Engineer: The target is a bacterial polyketide cyclase, with this sequence: MIPAPPRFRFHGEWLLERPRHDVHAQLVDLEHYPDWWPEVRAVASLGPDDARVLISSRLPWTLDLVLHAVSRELECLETTLSGDLDGVVRWRLEEAGEGTRLLFEQEVEVTGRLLGLASYAARPVLVWNHDRMVASAVARLRSAPWR

The starting minibinder is: QEEPFAVVIRVRGPDGRIQEVTFPALYDKLARAKDPEERRKVYRKASREAQEAFDRVIEAYRREERAR

Folding the sequences together gives this model.
């Protein structure tokens, strides 16, 4: 009997001192993620709304994902994931004075039998690694305009 | 009127610098397509070629990891 694919849910919230439109502009531009987000190793444009990304981390394997932009609204960026993970990522952006309150939501399933089994056994390490990746992005959003 | 579509792969190399690989010949073919059906054929081939190039990047990265 093969167990059901592992499912992960993540949430986050931060206060950034950059204007909302600057944060949005950086997050919406998938092609330039490798320029500023250390864990994003490579991006290939597949179309106006689609990108393939290679994500690496401190773990010994990499994630190969196709991203599809569902919403690019200033207040909500929604992207679906498929490939090594299936699911959705949402960034919500609210004005906070002259800064931005950034909210993050993600729900994903690990695909593939062998990868799913490994991730099922190593859930705490994977959660830790995911949280590090998101914190890395937020740190870059907080301090360094890449444009 | 056709929208330009550049098939681009951006990769962080071993030195930390971003390398960009662009497929301009496919862009030219999209611009020359005379109807939507031809444009879709060119687009699908361009996307396939971009995916194959990305697969080569993934394989190179994985070989580098094994060699460490």
């Amino acid at each position: 009997m093969i167990p059901a694919p592992p499912r992960f849910r993540f949430h986050g919230e931060w206060l950034l001192e950059r204007p909302r439109h600057d944060v949005h502009a950086q997050l919406v531009d998938l092609e330039h993620y490798p320029d500023w987000w250390p864990e994003v190793r490579a991006v290939a444009s597949l179309g106006p709304d689609d990108a393939r990304v290679l994500i690496s981390s401190r773990l010994p394997w990499t994630l190969d994902l196709v991203l599809h932009a569902v919403s690019r609204e200033l207040e909500c960026l929604e992207t679906t994931l498929s490939g090594d993970l299936d699911g959705v990522v949402r960034w919500r952006l609210e004005e906070a004075g002259e800064g931005t309150r950034l909210l993050f939501e993600q729900e994903v399933e690990v695909t593939g039998r062998l990868l799913g089994l490994a991730s099922y056994a190593a859930r705490p390490v994977l959660v830790w690694n995911h949280d590090r990746m998101v914190a890395s992005a937020v740190a870059r959003l907080r301090s360094a305009p890449w444009r | 009127q056709e929208e330009p579509f550049a098939v681009v792969i951006r990769v962080r190399g071993p030195d930390g610098r971003i390398q960009e690989v662009t497929f301009p010949a496919l862009y030219d073919k999209l611009a020359r397509a005379k109807d939507p059906e031809e444009r879709r054929k060119v687009y699908r081939k361009a996307s396939r070629e971009a995916q194959e190039a990305f697969d080569r990047v993934i394989e190179a990265y994985r070989r580098e990891e094994r060699a460490r």

Analyst: All structures and outcomes here are computational predictions, and none comes from an experiment.

Engineer: What does I9L do in the binder's first strand?

Analyst: It gives a large predicted gain and becomes the parent. Leucine rests against target A44 just as isoleucine does, while binder Y43 loses its hydrogen bond to the backbone of target L46. Moving the branch away from the backbone may improve the fit, but the contacts don't explain so big a change.

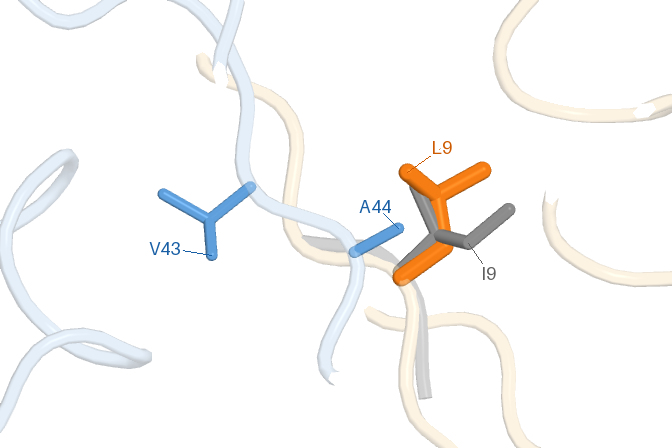
I9L beside target V43 and A44, with the old side chain in gray, the new one in orange and target residues in blue. Throughout, dashed lines are the polar contacts of just the one model drawn; a bond that most other predictions lack is treated as absent in the text.

Engineer: And F54Y, in the binder's second helix?

Analyst: Predicted binding is much weaker. The phenylalanine lies across target A42, V43, A44, R52, V53 and L54. Tyrosine adds a hydrogen bond to the backbone of target L54 but lets go of V43 and V53. Binder I58 also loses target D64, and binder Y61 loses target L54. In these surroundings, making room for the hydroxyl seems to cost more than its bond returns.

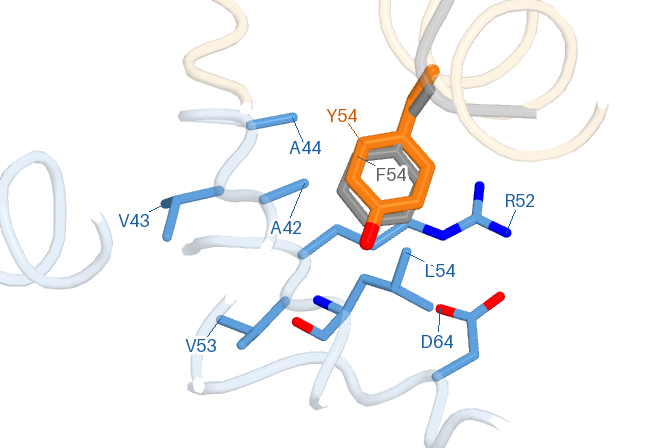
F54Y with target A42, V43, A44, R52, V53, L54 and D64.

Engineer: How does L9E compare with the parent?

Analyst: It is far inferior by the score, and no reliable binding arrangement emerges. The leucine covers the methyl group of target A44. A carboxylate there would probably give up water without finding a partner.

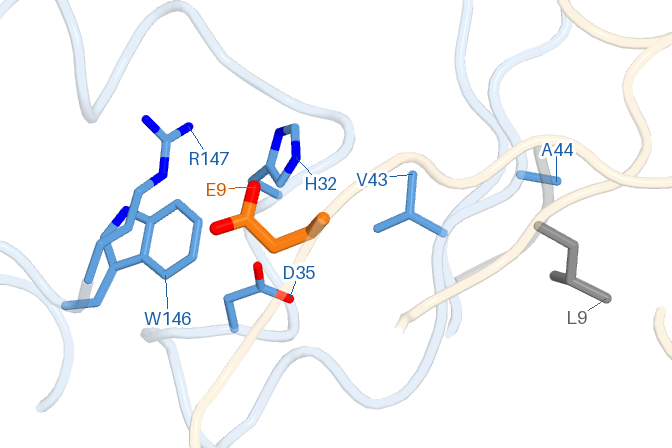
L9E overlaid on the parent's pose, with target residues including V43 and A44.

Engineer: What about S47M+A50V, both in the second helix?

Analyst: The calculation strongly disfavors the pair. Methionine settles against target L46, which serine only grazes, and valine brushes target A44 and S45, where alanine has no steady contact. Binder Y43 also regains its bond to the target backbone. The added contacts don't account for the loss; crowding is possible, but neither mutation can be singled out.

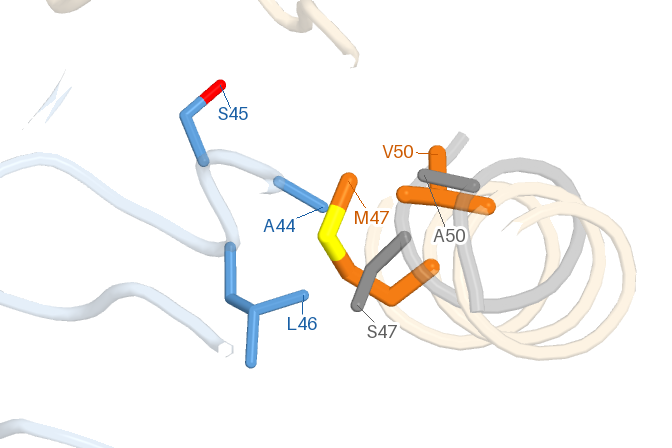
S47M+A50V near target A44, S45 and L46.

Engineer: Back on the first strand, what happens with R10S?

Analyst: That is a predicted loss. The arginine forms a salt bridge with target D35, lies against target E31 and hydrogen-bonds to its backbone. Serine keeps only the backbone pairing with target V43. This acidic patch appears to reward a long, positively charged side chain.

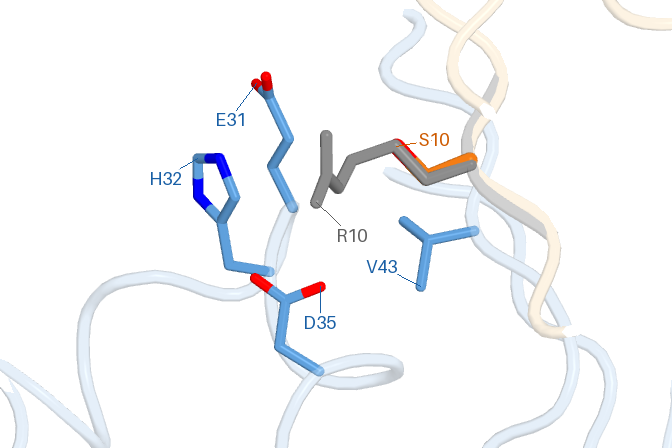
R10S with target E31, H32, D35 and V43.

Engineer: And the combination R12F+Y61S+R62W+E64R?

Analyst: It is predicted to destabilize the complex severely, leaving the binder's placement uncertain. In the parent, R12 hydrogen-bonds to the backbone of target P34, W37, P38 and V40, which a phenylalanine side chain cannot do. Binder Y61 touches target R41 and L54, binder R62 bonds to target T62, and binder E64 has no steady partner. Losing R12 is a plausible cause, though the other mutations could contribute.

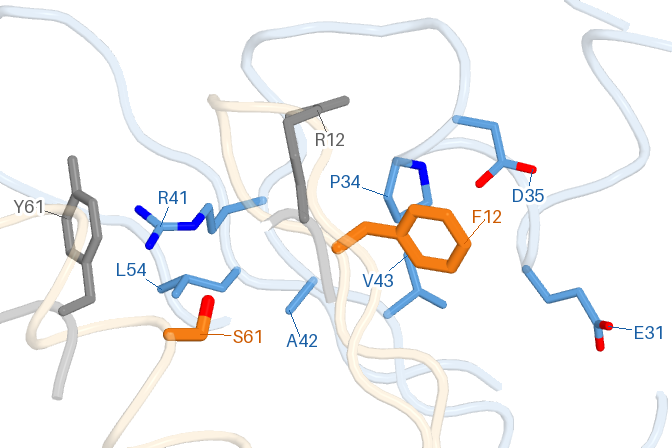
R12F and Y61S overlaid on the parent's pose, with target residues including P34, D35, R41 and L54.

Engineer: What does R10Y give?

Analyst: A large predicted loss, with no dependable model of the complex. Tyrosine is large, but it is uncharged and cannot replace the salt bridge to target D35. Together with the serine result, this suggests that the site wants charge and flexible reach, for which bulk is no substitute.

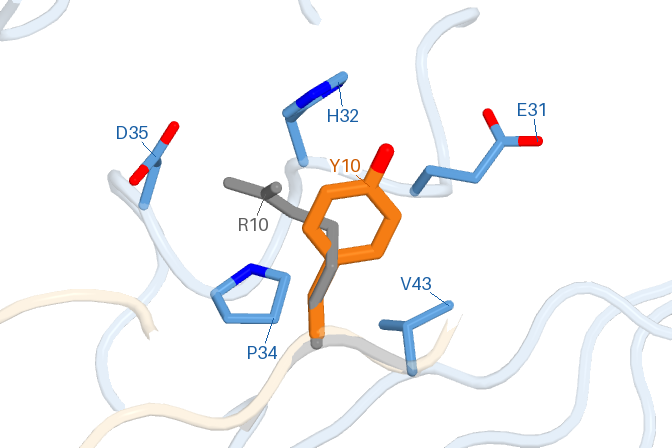
R10Y with target E31, H32, P34, D35 and V43.

Engineer: How does V7T+Y61E fare?

Analyst: It is inferior by the score. Threonine, in the binder's opening loop, skims target S45 as valine does. Glutamate makes a salt bridge with target R41, replacing the tyrosine's packing against R41 and L54, and binder R62 loses its bond to target T62. An exposed ion pair may be poor payment for that packing, although V7T could share the blame.

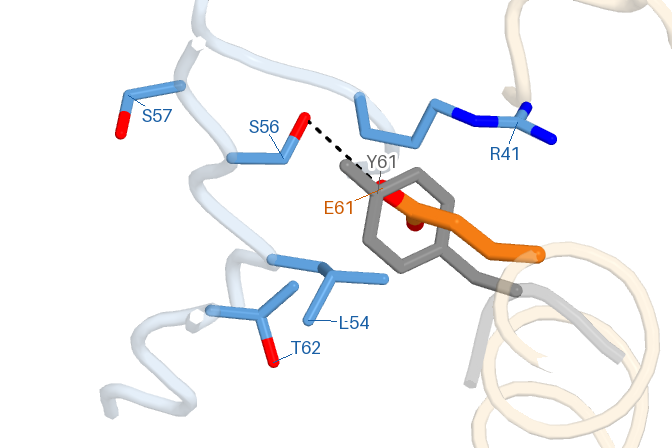
Y61E with target R41, L54, S56, S57 and T62.

Engineer: And A6V+V7L, in that opening loop?

Analyst: Predicted binding is weaker. The new V6 just reaches target E31 as well as S45, and L7 rests on target L46, where the old valine only skims S45. Binder E20 also no longer sits close to the like-charged target E31. These changes look harmless, so the contacts leave the loss unexplained.

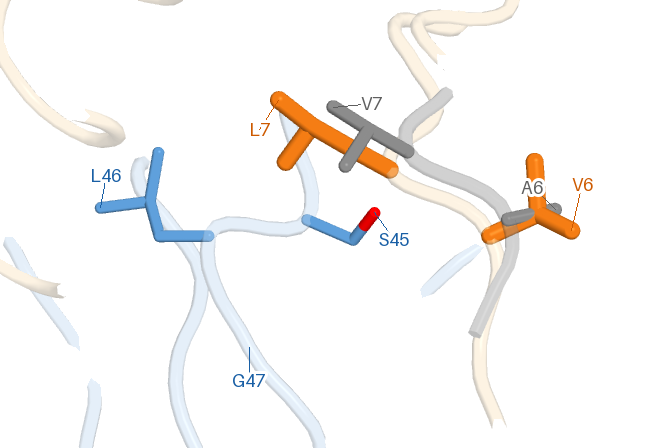
A6V+V7L near target S45, L46 and G47.

Engineer: What about V8T, on the first strand?

Analyst: The calculation favors it, so it joins I9L in the parent. The backbone pairing with target S45 persists, though a further backbone bond to S45 goes, as does binder F54's contact with target V43. Binder E20 is no longer near target E31. Threonine keeps valine's strand-friendly branching, and its hydroxyl may suit this polar edge better.

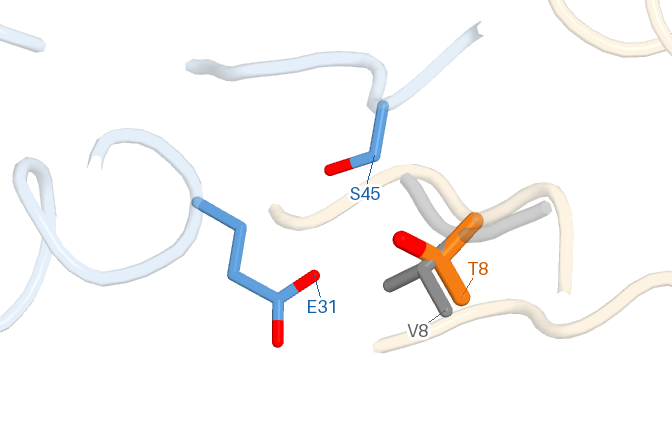
V8T with target E31 and S45.

Engineer: What happens with F54Y+D55E?

Analyst: The variant is far inferior by the score. Tyrosine keeps the phenylalanine's packing partners and adds hydrogen bonds to the backbone of target V53 and L54. Glutamate preserves the aspartate's salt bridge with target R52. The contacts don't reveal the problem, but the result echoes that of F54Y alone.

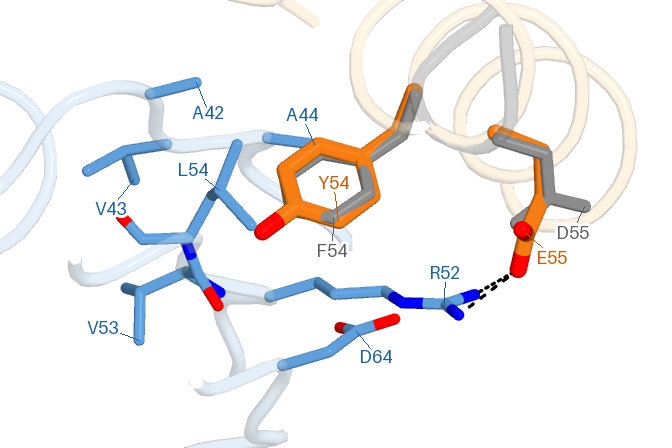
F54Y+D55E with target residues including R52, V53, L54 and D64.

Engineer: And S47K+Y61V?

Analyst: This pair is predicted to stabilize the complex, and both mutations carry forward. Lysine only grazes target L46, like serine. Valine stays on target L54 but gives up the tyrosine's contact with target R41.

Along the binder's strand, T8 gains a hydrogen bond to target S45, R12 gains a backbone bond to target R41, and R10 gains contact with target H32 while losing its bond to the E31 backbone. Binder V11 leaves target A42. A smaller residue at binder position 61 may let the strand settle differently, but the credit belongs to the pair.

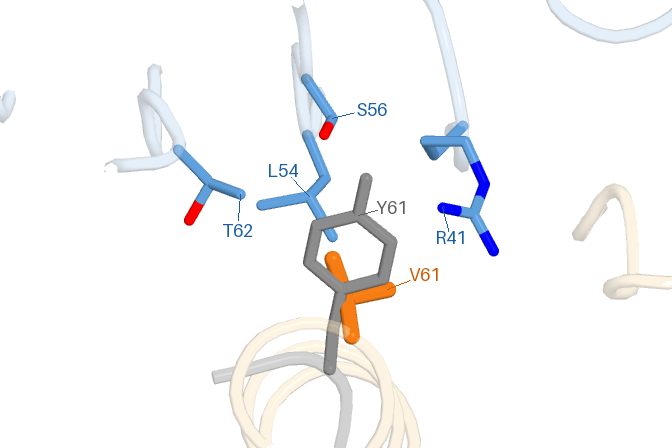
Y61V with target R41, L54, S56 and T62.

Engineer: How does V7I+R12Y+Q51I+E65S do?

Analyst: Predicted binding is far weaker, and the binder finds no convincing position. The mutations remove the R12 side chain that bonds to the target backbone from P34 to V40, along with the hydrogen bonds from binder Q51 to target R52 and from binder E65 to target S56. Binder V7 has only glancing contacts to lose. Both variants with an aromatic at position 12 fare badly, which points to the arginine without isolating it.

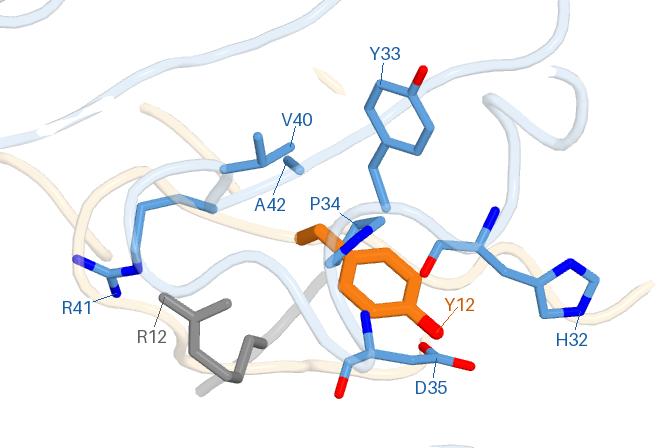
R12Y overlaid on the parent's pose, with target residues including P34, D35, V40 and R41.

Engineer: What about I18K, on the binder's second strand?

Analyst: It is disfavored by the calculation. Isoleucine lies against target P34 and D35, whereas lysine touches only D35 and forms no salt bridge with it. Binder K47 gains packing on target L46, but that evidently doesn't compensate. Covering the nonpolar proline ring seems more useful here than bringing a charge near the aspartate.

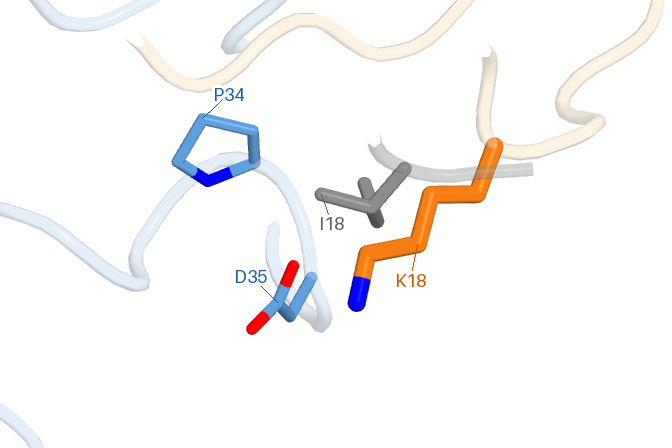
I18K with target P34 and D35.

Engineer: And A6N+I18L+E20R+K47L?

Analyst: The result is a predicted loss. Asparagine skims target S45 as alanine does, and L18 keeps target P34 and D35. On the second strand, R20 turns a repulsion with target E31 into a salt bridge, and L47 sits against target L46. Binder T8, Y43 and F54 also pick up contacts. None of this explains the decline, so an apparently richer interface is no guarantee.

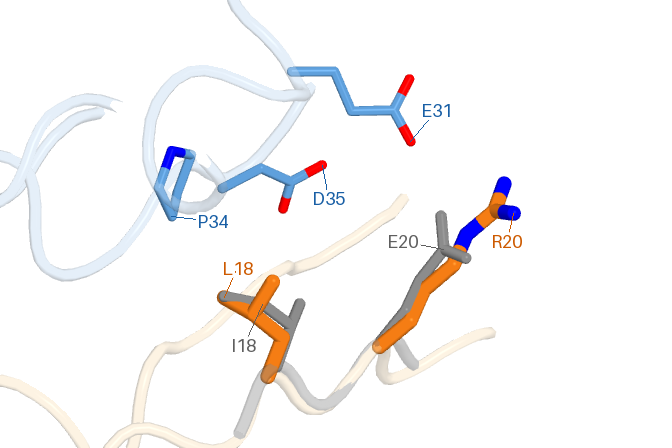
I18L and E20R with target E31, P34 and D35.

Engineer: What does F54S do?

Analyst: It is predicted to destabilize the complex greatly, and no trustworthy pose remains. The ring spans target A42, A44, R52, V53 and L54, and serine is much too small to cover that surface. The helix probably relies on a large side chain here as its anchor.

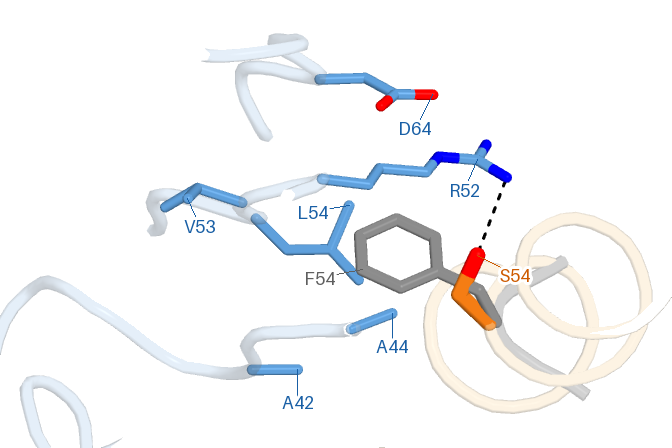
F54S with target A42, A44, R52, V53, L54 and D64.

Engineer: How about Q51N+F54Y+I58K+E65I, all in the second helix?

Analyst: This variant is superior by the score and becomes the parent. Asparagine keeps the glutamine's hydrogen bond to target R52. Tyrosine leaves target A42 and A44, bonds to the backbone of V53 and L54, and now also touches and hydrogen-bonds to target D64. Lysine keeps the isoleucine's packing on target L54 and D64 and adds a salt bridge to D64, despite lying near the positive R52. Isoleucine at binder position 65 exchanges a bond to target S56 for nonpolar contact with target P60 and W61.

Engineer: How does that square with the earlier F54Y variants?

Analyst: Neither has the tyrosine bonded to target D64. The new neighbors may let the hydroxyl find that partner, but no variant separates their contributions.

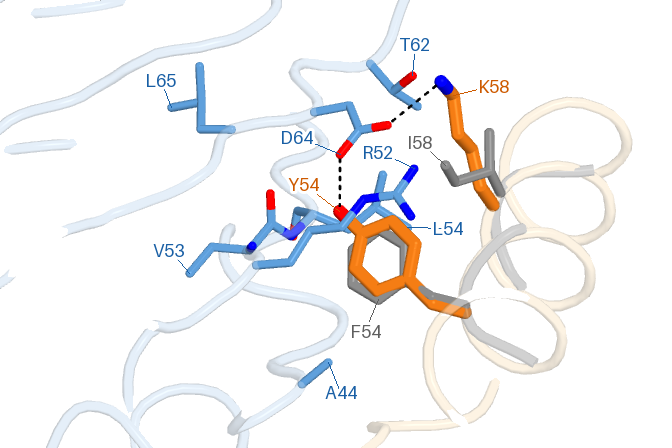
F54Y and I58K with target residues including R52, V53, L54 and D64.

Engineer: And E2P+V7P, in the opening loop?

Analyst: Predicted binding is stronger, and both prolines are kept. Binder position 2 has no steady target contact before or after, and P7 brushes target S45 and L46 as valine does. Binder R12 trades its bonds to the backbone of target W37 and P38 for one to D35, and now lies against target R41. Binder Y43 regains its bond to target L46, while T8 loses one to target S45. The prolines may stiffen the loop leading into the strand, though the contacts alone don't establish a cause.

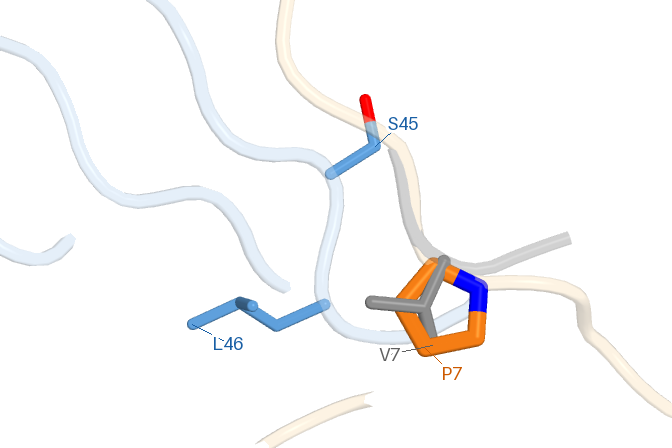
V7P with target S45 and L46.

Engineer: Which design is best overall?

Analyst: That last variant, which is far superior to the start by the score and has a confidently modelled interface. It carries E2P+V7P+V8T+I9L+S47K+Q51N+F54Y+I58K+Y61V+E65I, giving this sequence: QPEPFAPTLRVRGPDGRIQEVTFPALYDKLARAKDPEERRKVYRKAKREANEAYDRVKEAVRREIRAR

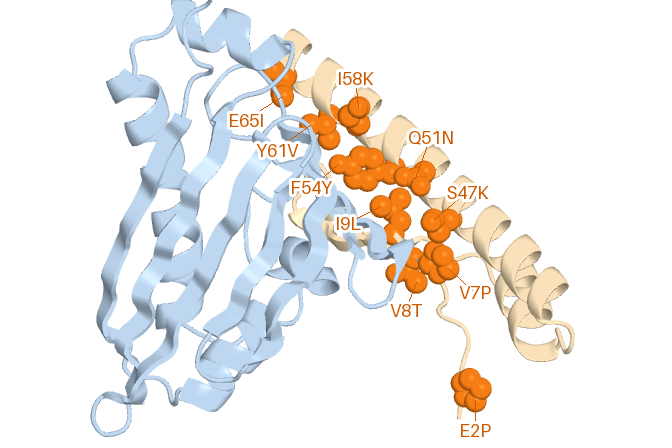
The final complex, with the target in pale blue, the binder in pale orange and side chains that differ from the start as orange spheres.

Engineer: So what does this target want from a binder?

Analyst: The predictions favor a strand whose positions 8, 10 and 12 pair with the backbone of target S45, V43 and R41. On the binder, they favor threonine at 8, leucine at 9 over target A44, arginine at 10 for target D35, and arginine at 12 for the backbone around target P34. A nonpolar side chain at 18 covers that proline.

On the binder's helix, they favor an aromatic at 54 against target R52, V53 and L54, with tyrosine preferred only in the combination where it and binder K58 both engage target D64. Binder N51 and D55 hold target R52, while V61 and I65 supply nonpolar contact with target L54 and P60. Lysine at 47 and the loop prolines have support only within their combinations.

The calculation argues against an acid at binder position 9, lysine at 18, a small residue at 54, and replacing the arginine at 10 or, less certainly, at 12. It also cautions against adding bulk or salt bridges around the edges merely to make more contacts.